# Refining a minibinder against a Spo0E family phosphatase

The target is an aspartyl-phosphate phosphatase of the Spo0E family. Its binding site is mostly helical, with a strip of hydrophobic side chains bordered by charged and polar ones.

Target sequence: MCSLKSEEVKQLITDLERRKSGLKRIQNGFSRIHSEEYRDGVNKQIGILDQVVMRLNWVMRDESN

Starting design, an 81-residue minibinder: PTPEEIKRQERIIKRFAERLERMAKGRASRRALLNFIIELIENVIADPILADELIEKNLAILDDALRLLKKRMKEEAEAAQ

The predicted pose of the binder on its target:
Amino acid sequence: MCSLKSEEVKQLITDLERRKSGLKRIQNGFSRIHSEEYRDGVNKQIGILDQVVMRLNWVMRDESN
Amino acid sequence: PTPEEIKRQERIIKRFAERLERMAKGRASRRALLNFIIELIENVIADPILADELIEKNLAILDDALRLLKKRMKEEAEAAQ
């Protein structure tokens, strides 16, 4: 059983992965009616979520420091 | 992004940085830090035209907040012994 602290961070990771899935569905629906700026923003948001999840996984590591 | 948008983003980031500093000095709880981190993440992903250099600044604040969170988690675990 994970500690209460670990569950909170794990839940955040899960929520962000759901958010990323939603953005990927938007990305899959891109068409000419969406501006290049809007499309680039969604792509950036997905990349940012990847970077954030990586950092949260670092918090979950059980290492010295 | 326009100069006005960049200035707006810079003000928002500055407010986040100032909040984190106060939380670090004020012994903010783990829960308060988690809520701050969620709010910071929402700010970063909510603006689809966020300038690249401002993304890096947001991620730097996130790194600092996560270091503080990890420290508080360790302190709470030790206090529960």

The binder meets the target mainly through its second and third helices. Binder residues I38, I41, V44, I45, I55, L62 and L66 cover the strip formed by target L12, L16, I48, L49, V52 and V59. Around them, binder R30, E42, D52 and D63 form salt bridges with target E8, R19, K44 and R55, respectively.

Each step compares a variant with the working design, the best one so far. All structures and effects on binding are computed predictions, not measurements.

## Step 1: L62Y and K70W

With L62Y and K70W, the binder is predicted to bind far more weakly than the working design. Both positions lie in helix 3, where L62 rests against target V52 and R55, while K70 lies on target W58 and hydrogen bonds to its backbone. The variant has no reliable bound arrangement. An aromatic ring may be too bulky at one or both positions, but their effects cannot be separated. The starting design stays.

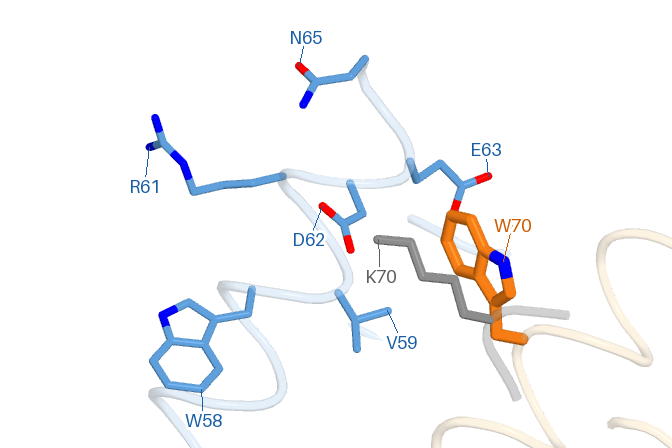
K70W near target W58, V59, D62 and E63, with the old side chain in gray, the new one in orange and target residues in blue. Dashes in these pictures mark polar contacts in a single prediction; the description keeps to bonds found in a majority of the models.

## Step 2: L34F and L62K

The model says L34F with L62K greatly weakens the interface, so neither is kept. In the working design, L34 of helix 2 touches target E8, and L62 meets target V52 and R55. The variant cannot be placed with confidence. Lysine would bring a positive charge beside the target's valine and arginine, a plausible penalty, though this pair isolates neither mutation.

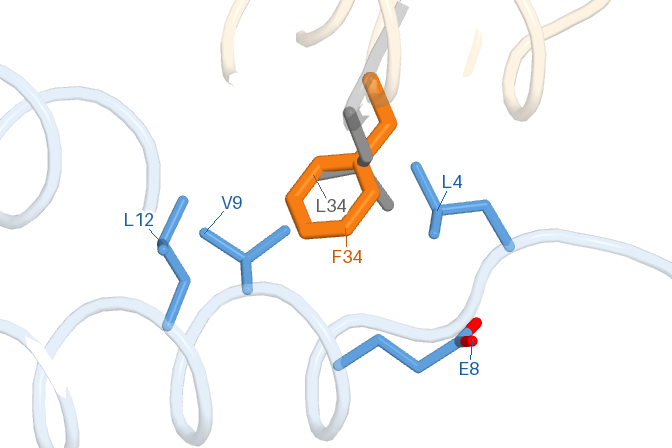
L34F with target L4, E8, V9 and L12.

## Step 3: L34A and D52P

After L34A and D52P, the predicted affinity is lower. The short alanine only grazes target E8, and proline removes the salt bridge from binder position 52 to target K44. Proline also lacks a backbone amide hydrogen and may disturb helix 3. Either change could account for the decline, and both are dropped.

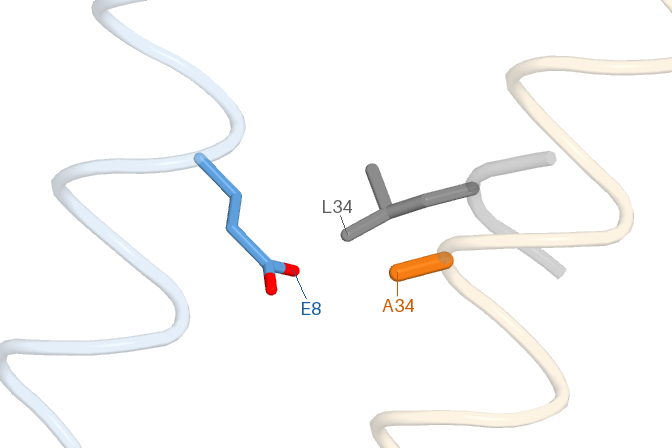
L34A beside target E8.

## Step 4: K70Q

Incorporating K70Q is expected to leave affinity about the same. Lysine's packing and backbone hydrogen bond with target W58 give way to a hydrogen bond from glutamine to target D62. The new polar contact appears to make up for the old ones. With no clear gain, the working design keeps K70.

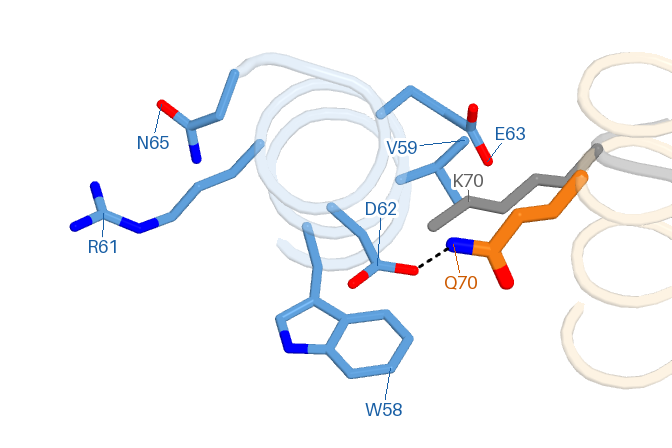
K70Q near target W58, V59, D62 and E63.

## Step 5: I41L and I55E

Grafting I41L and I55E onto the working design loosens its modelled grip. In helix 2, I41 spans target L16 and V52, whereas leucine holds only V52. In helix 3, I55 covers target I48, whereas glutamate merely brushes target Q51. Binder I45 also loses target L49, and K70 loses its hydrogen bond to target W58. Poorer coverage of the hydrophobic strip is the likely cost, and the pair is set aside.

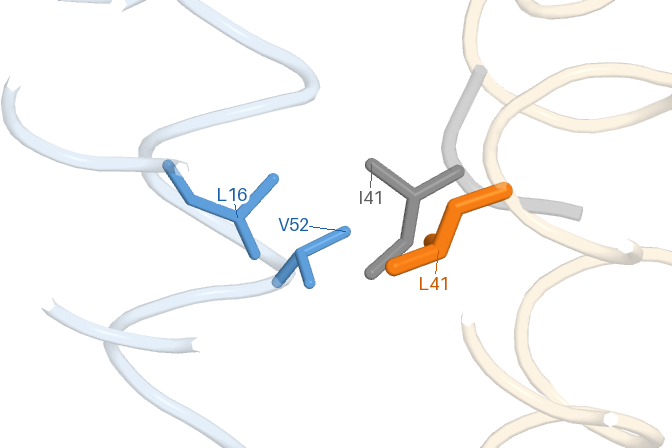
I41L with target L16 and V52.

## Step 6: L62V

For L62V, the computed binding verdict is unfavorable. Leucine reaches target V52 and R55, but valine, a carbon shorter, makes no lasting contact. Farther along the helix, binder K70 trades its hydrogen bond to target W58 for packing on target D62. This single mutation suggests that position 62 needs reach as well as hydrophobicity, and L62 stays.

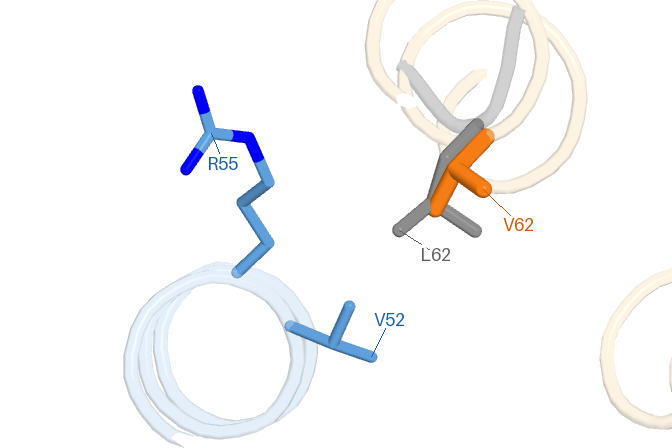
L62V with target V52 and R55.

## Step 7: I45L

The I45L variant is predicted to bind more strongly than the working design. Near the end of helix 2, leucine preserves isoleucine's packing against target R19 and L49 and the backbone hydrogen bond to target Q45, and it adds contact with target I48. The two side chains are isomers, so the benefit probably comes from shape: leucine branches farther from the backbone. I45L is carried forward.

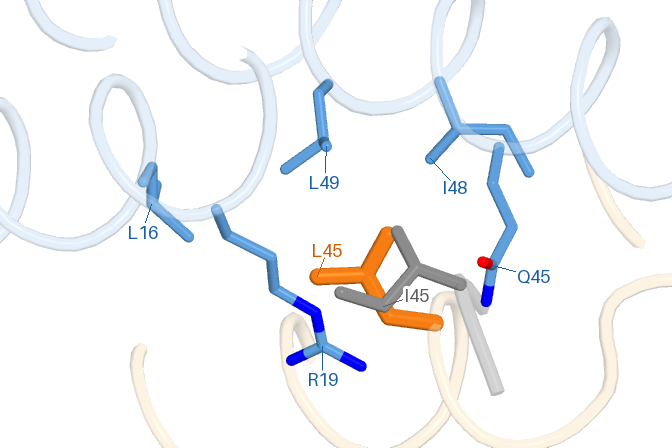
I45L among target L16, R19, Q45, I48 and L49.

## Step 8: L45I and R67Q

According to the model, L45I with R67Q weakens the interface. Returning to isoleucine gives up the contact with target I48, while position 67 in helix 3 has no stable target partner as either arginine or glutamine. Together with step 7, this points to the reversal as the likely cause. The working design retains L45 and R67.

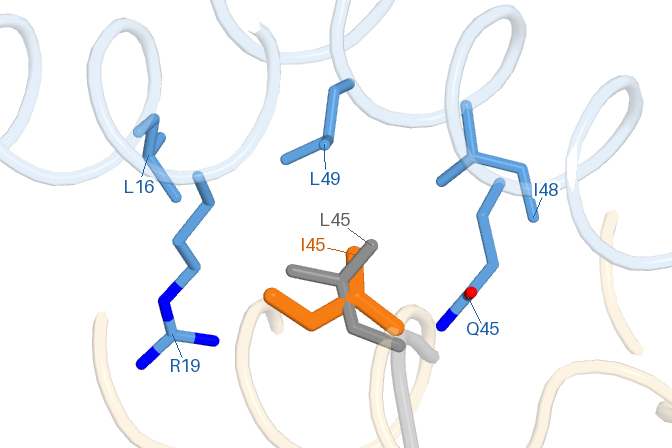
L45I among target L16, R19, Q45, I48 and L49.

## Step 9: K70Y

After K70Y, the computed affinity is about the same. In the current working design, K70 lies against target W58 and pairs with target D62. Tyrosine instead leans on target D62 and E63, and a distant salt bridge between binder R31 and target E8 disappears. Position 70 seems to accept quite different ways of touching this edge of the site. Lysine remains.

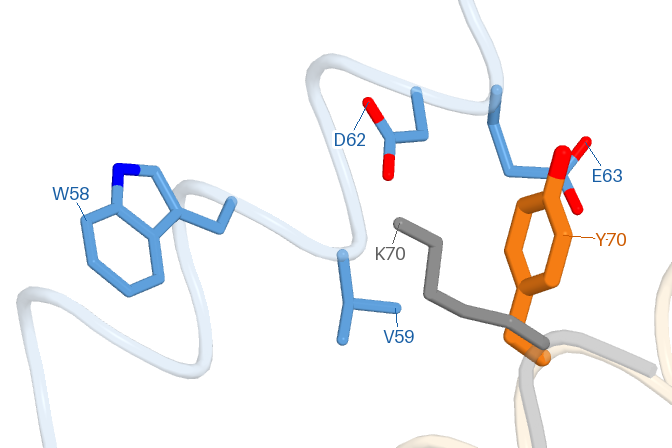
K70Y near target W58, V59, D62 and E63.

## Step 10: L45S and I55Y

Incorporating L45S and I55Y is predicted to reduce affinity sharply. Serine hydrogen bonds to target R19 but abandons leucine's packing, including that on target I48 and L49. Tyrosine keeps position 55 on target I48 and adds target K44. The binder shifts as a whole: M73 gains target V9, while D63 and L66 lose packing on target R55 and V59, respectively. The new contacts apparently cannot replace the lost ones, and neither mutation is kept.

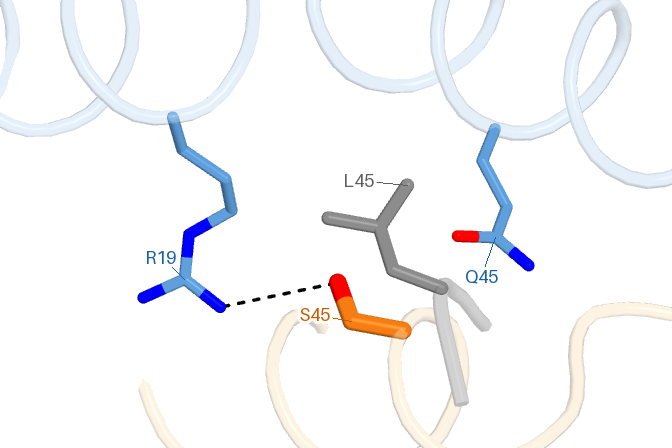
L45S with target R19 and Q45, the old binder superimposed on the new pose.

## Step 11: L69V

Placing L69V in the working design loosens its predicted hold on the target. L69, in helix 3, only skims target V59, and valine has no persistent contact. So small a difference does not readily explain the result. Valine's lower preference for helices may contribute. L69 is retained.

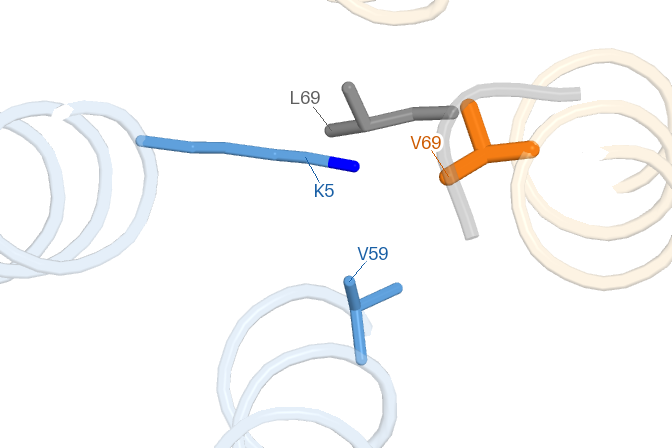
L69V with target K5 and V59.

## Step 12: L45H and L62A

For L45H with L62A, the modelled verdict is strongly unfavorable. L45 normally nestles among target R19, I48 and L49, and L62 rests on target V52. With a more polar ring at one position and only a methyl group at the other, no dependable complex emerges. Both helices probably lose hydrophobic support at once, and the working design stands.

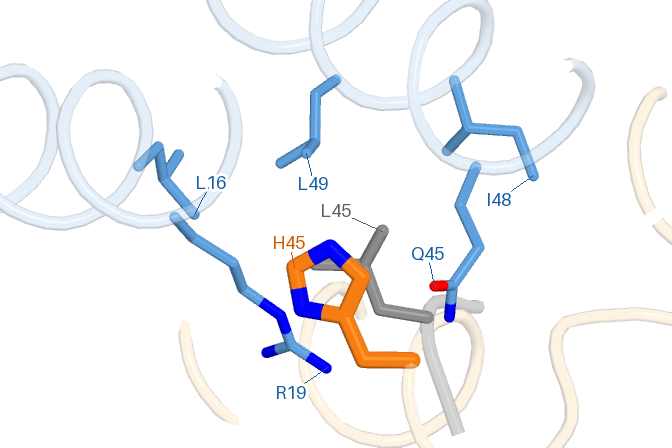
L45H among target L16, R19, Q45, I48 and L49, the variant superimposed on the earlier design's pose.

## Step 13: L45R and D52N

Carrying L45R and D52N, the binder is expected to bind far more weakly. Arginine still touches target R19 and L49, but it loses target I48 and the hydrogen bond to target Q45, and it brings its positive charge close to that of R19. Neutral asparagine replaces the salt bridge to target K44 with a faint contact. Both changes look electrostatically costly, and both are discarded.

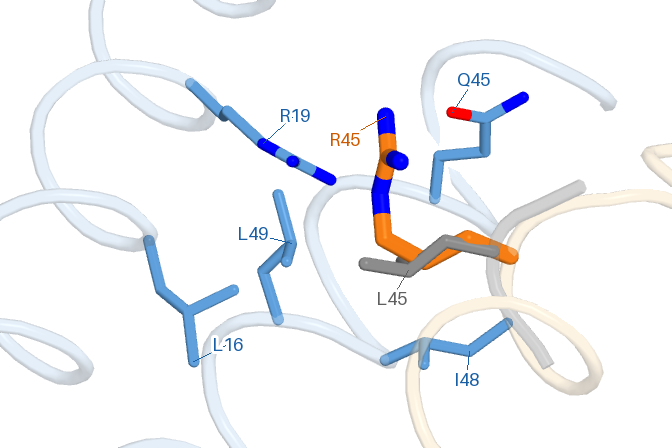
L45R among target L16, R19, Q45, I48 and L49.

## Step 14: I41W and L66Y

The model says I41W with L66Y severely weakens the interface. I41 fits against target L16 and V52, and L66 in helix 3 against target R55 and V59. Large rings here may hold the helices away from the target, although the variant's placement is too uncertain to show this. The working design is unchanged.

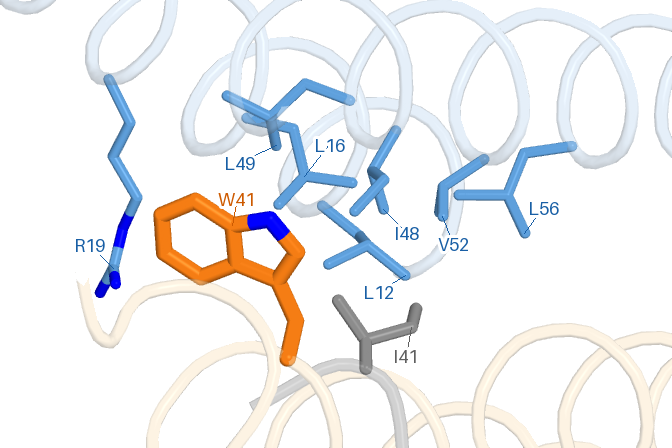
I41W with target L12, L16, I48, L49, V52 and L56.

## Step 15: L34F and I55V

After L34F and I55V, the predicted affinity is higher. Where leucine touches only target E8, phenylalanine also spreads over target L4, V9 and L12. Valine at position 55 maintains contact with target I48. Elsewhere, binder R67 gains target W58, and I38 loses target L12.

The ring's broader hydrophobic coverage is a plausible explanation, though neither mutation is tested alone. The result also suggests that L62K is the main liability in step 2, which includes the same phenylalanine. L34F and I55V both join the working design.

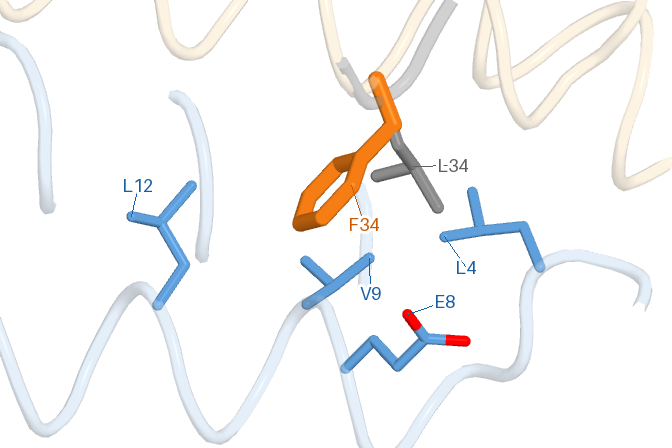
L34F with target L4, E8, V9 and L12.

## Step 16: I41V and L45F

Incorporating I41V and L45F is expected to reduce affinity greatly. The shorter valine scarcely reaches target L16 and V52. Phenylalanine meets target I48 and V52 but gives up leucine's contacts with target R19, Q45 and L49. Binder V44 also loses target I48, and the binder's loop residue P48 leaves target G41 and Q45. Enlarging one side chain does not seem to compensate for shrinking its neighbor, and neither change is adopted.

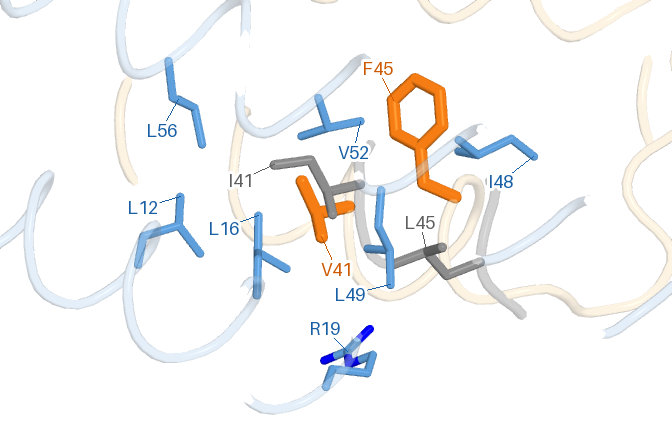
L45F and I41V with target L16, R19, I48, L49 and V52.

## Step 17: L59Q and L66R

Grafting L59Q and L66R onto the working design makes its computed grip far looser. Along helix 3, L59 lies against target Q51, and L66 against target R55 and V59. The variant yields no trustworthy pose. Both mutations make this face more polar, and arginine may also repel target R55. Both leucines stay.

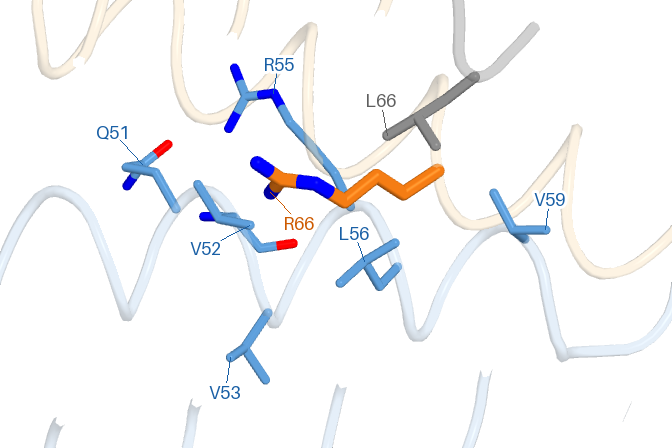
L66R near target V52, R55, L56 and V59, the variant superimposed on the earlier design's pose.

## Step 18: P48Q and K70W

For P48Q with K70W, the predicted verdict is unfavorable. In the binder's loop, glutamine loses proline's packing on target G41 and Q45. K70 at this stage contacts target W58 and V59 and forms a salt bridge with target E63. Tryptophan touches V59 and E63 but forfeits the salt bridge and the W58 contacts, and binder R67 leaves W58 too. Losses at either position could matter, so the pair is dropped without a clear culprit.

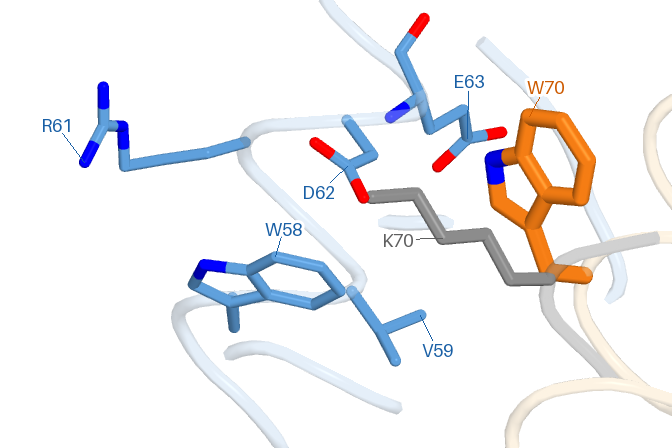
K70W near target W58, V59, D62 and E63.

## Step 19: R30A and V44M

With R30A and V44M, the binder is predicted to bind more strongly than the working design. Both helix 2 positions keep their partners: alanine touches target L4, as R30 does by this stage, and methionine takes over from valine on target I48. Elsewhere, binder I38, L45 and L59 gain packing on target L12, Q45 and R55, respectively. Meanwhile P48 loses target Q45, and target W58 loses its contact with R67 and its hydrogen bond from K70.

Flexible methionine and helix-favoring alanine may let the helix settle better, but the contacts give no clear cause. Both mutations are kept.

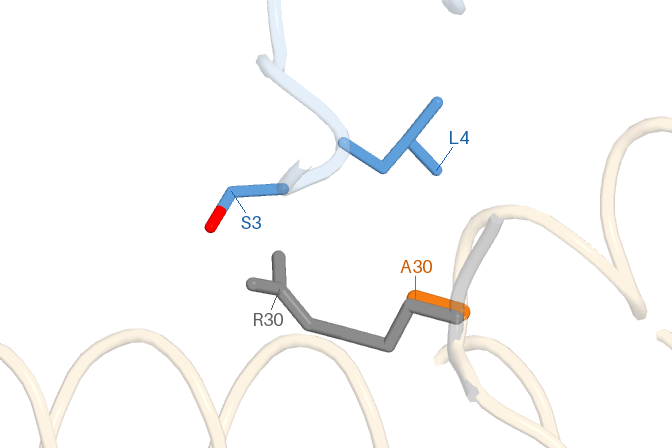
R30A beside target S3 and L4.

## The final design

The variant from step 19 is the best overall, and it is predicted to bind far better than the start. It carries R30A, L34F, V44M, I45L and I55V.

Final sequence: PTPEEIKRQERIIKRFAERLERMAKGRASARALFNFIIELIENMLADPILADELVEKNLAILDDALRLLKKRMKEEAEAAQ

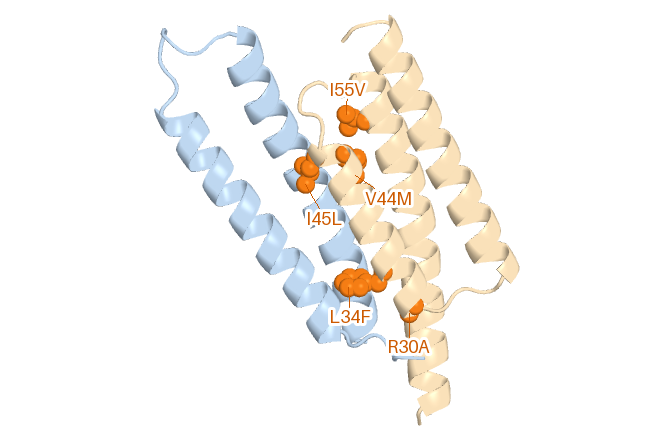
The whole final complex, with the target in pale blue, the binder in pale orange and side chains that differ from the start as orange spheres.

## What this target wants from a binder

The predictions favor closely fitted hydrophobic side chains along two helices. On helix 2, they favor leucine at position 45 against target R19, I48 and L49, and isoleucine at 41 across target L16 and V52. Phenylalanine at 34 covers target L4, V9 and L12, while M44 and V55 both meet target I48, although these choices, like A30, are supported only in pairs. On helix 3, leucines at 59, 62 and 66 follow target Q51, V52, R55 and V59, and leucine is preferred over valine at 69.

Around this core, the best model pairs binder R31, E42, D52 and D63 with the opposite charges of target E8, R19, K44 and R55. Position 70 is more forgiving, with lysine, glutamine and tyrosine faring about equally.

The predictions argue against shortening L62. Paired mutations further suggest avoiding polar or charged side chains on the hydrophobic face, positive charges beside target R19 or R55, aromatic rings at binder positions 41, 45, 62 and 66, and loss of the D52 salt bridge.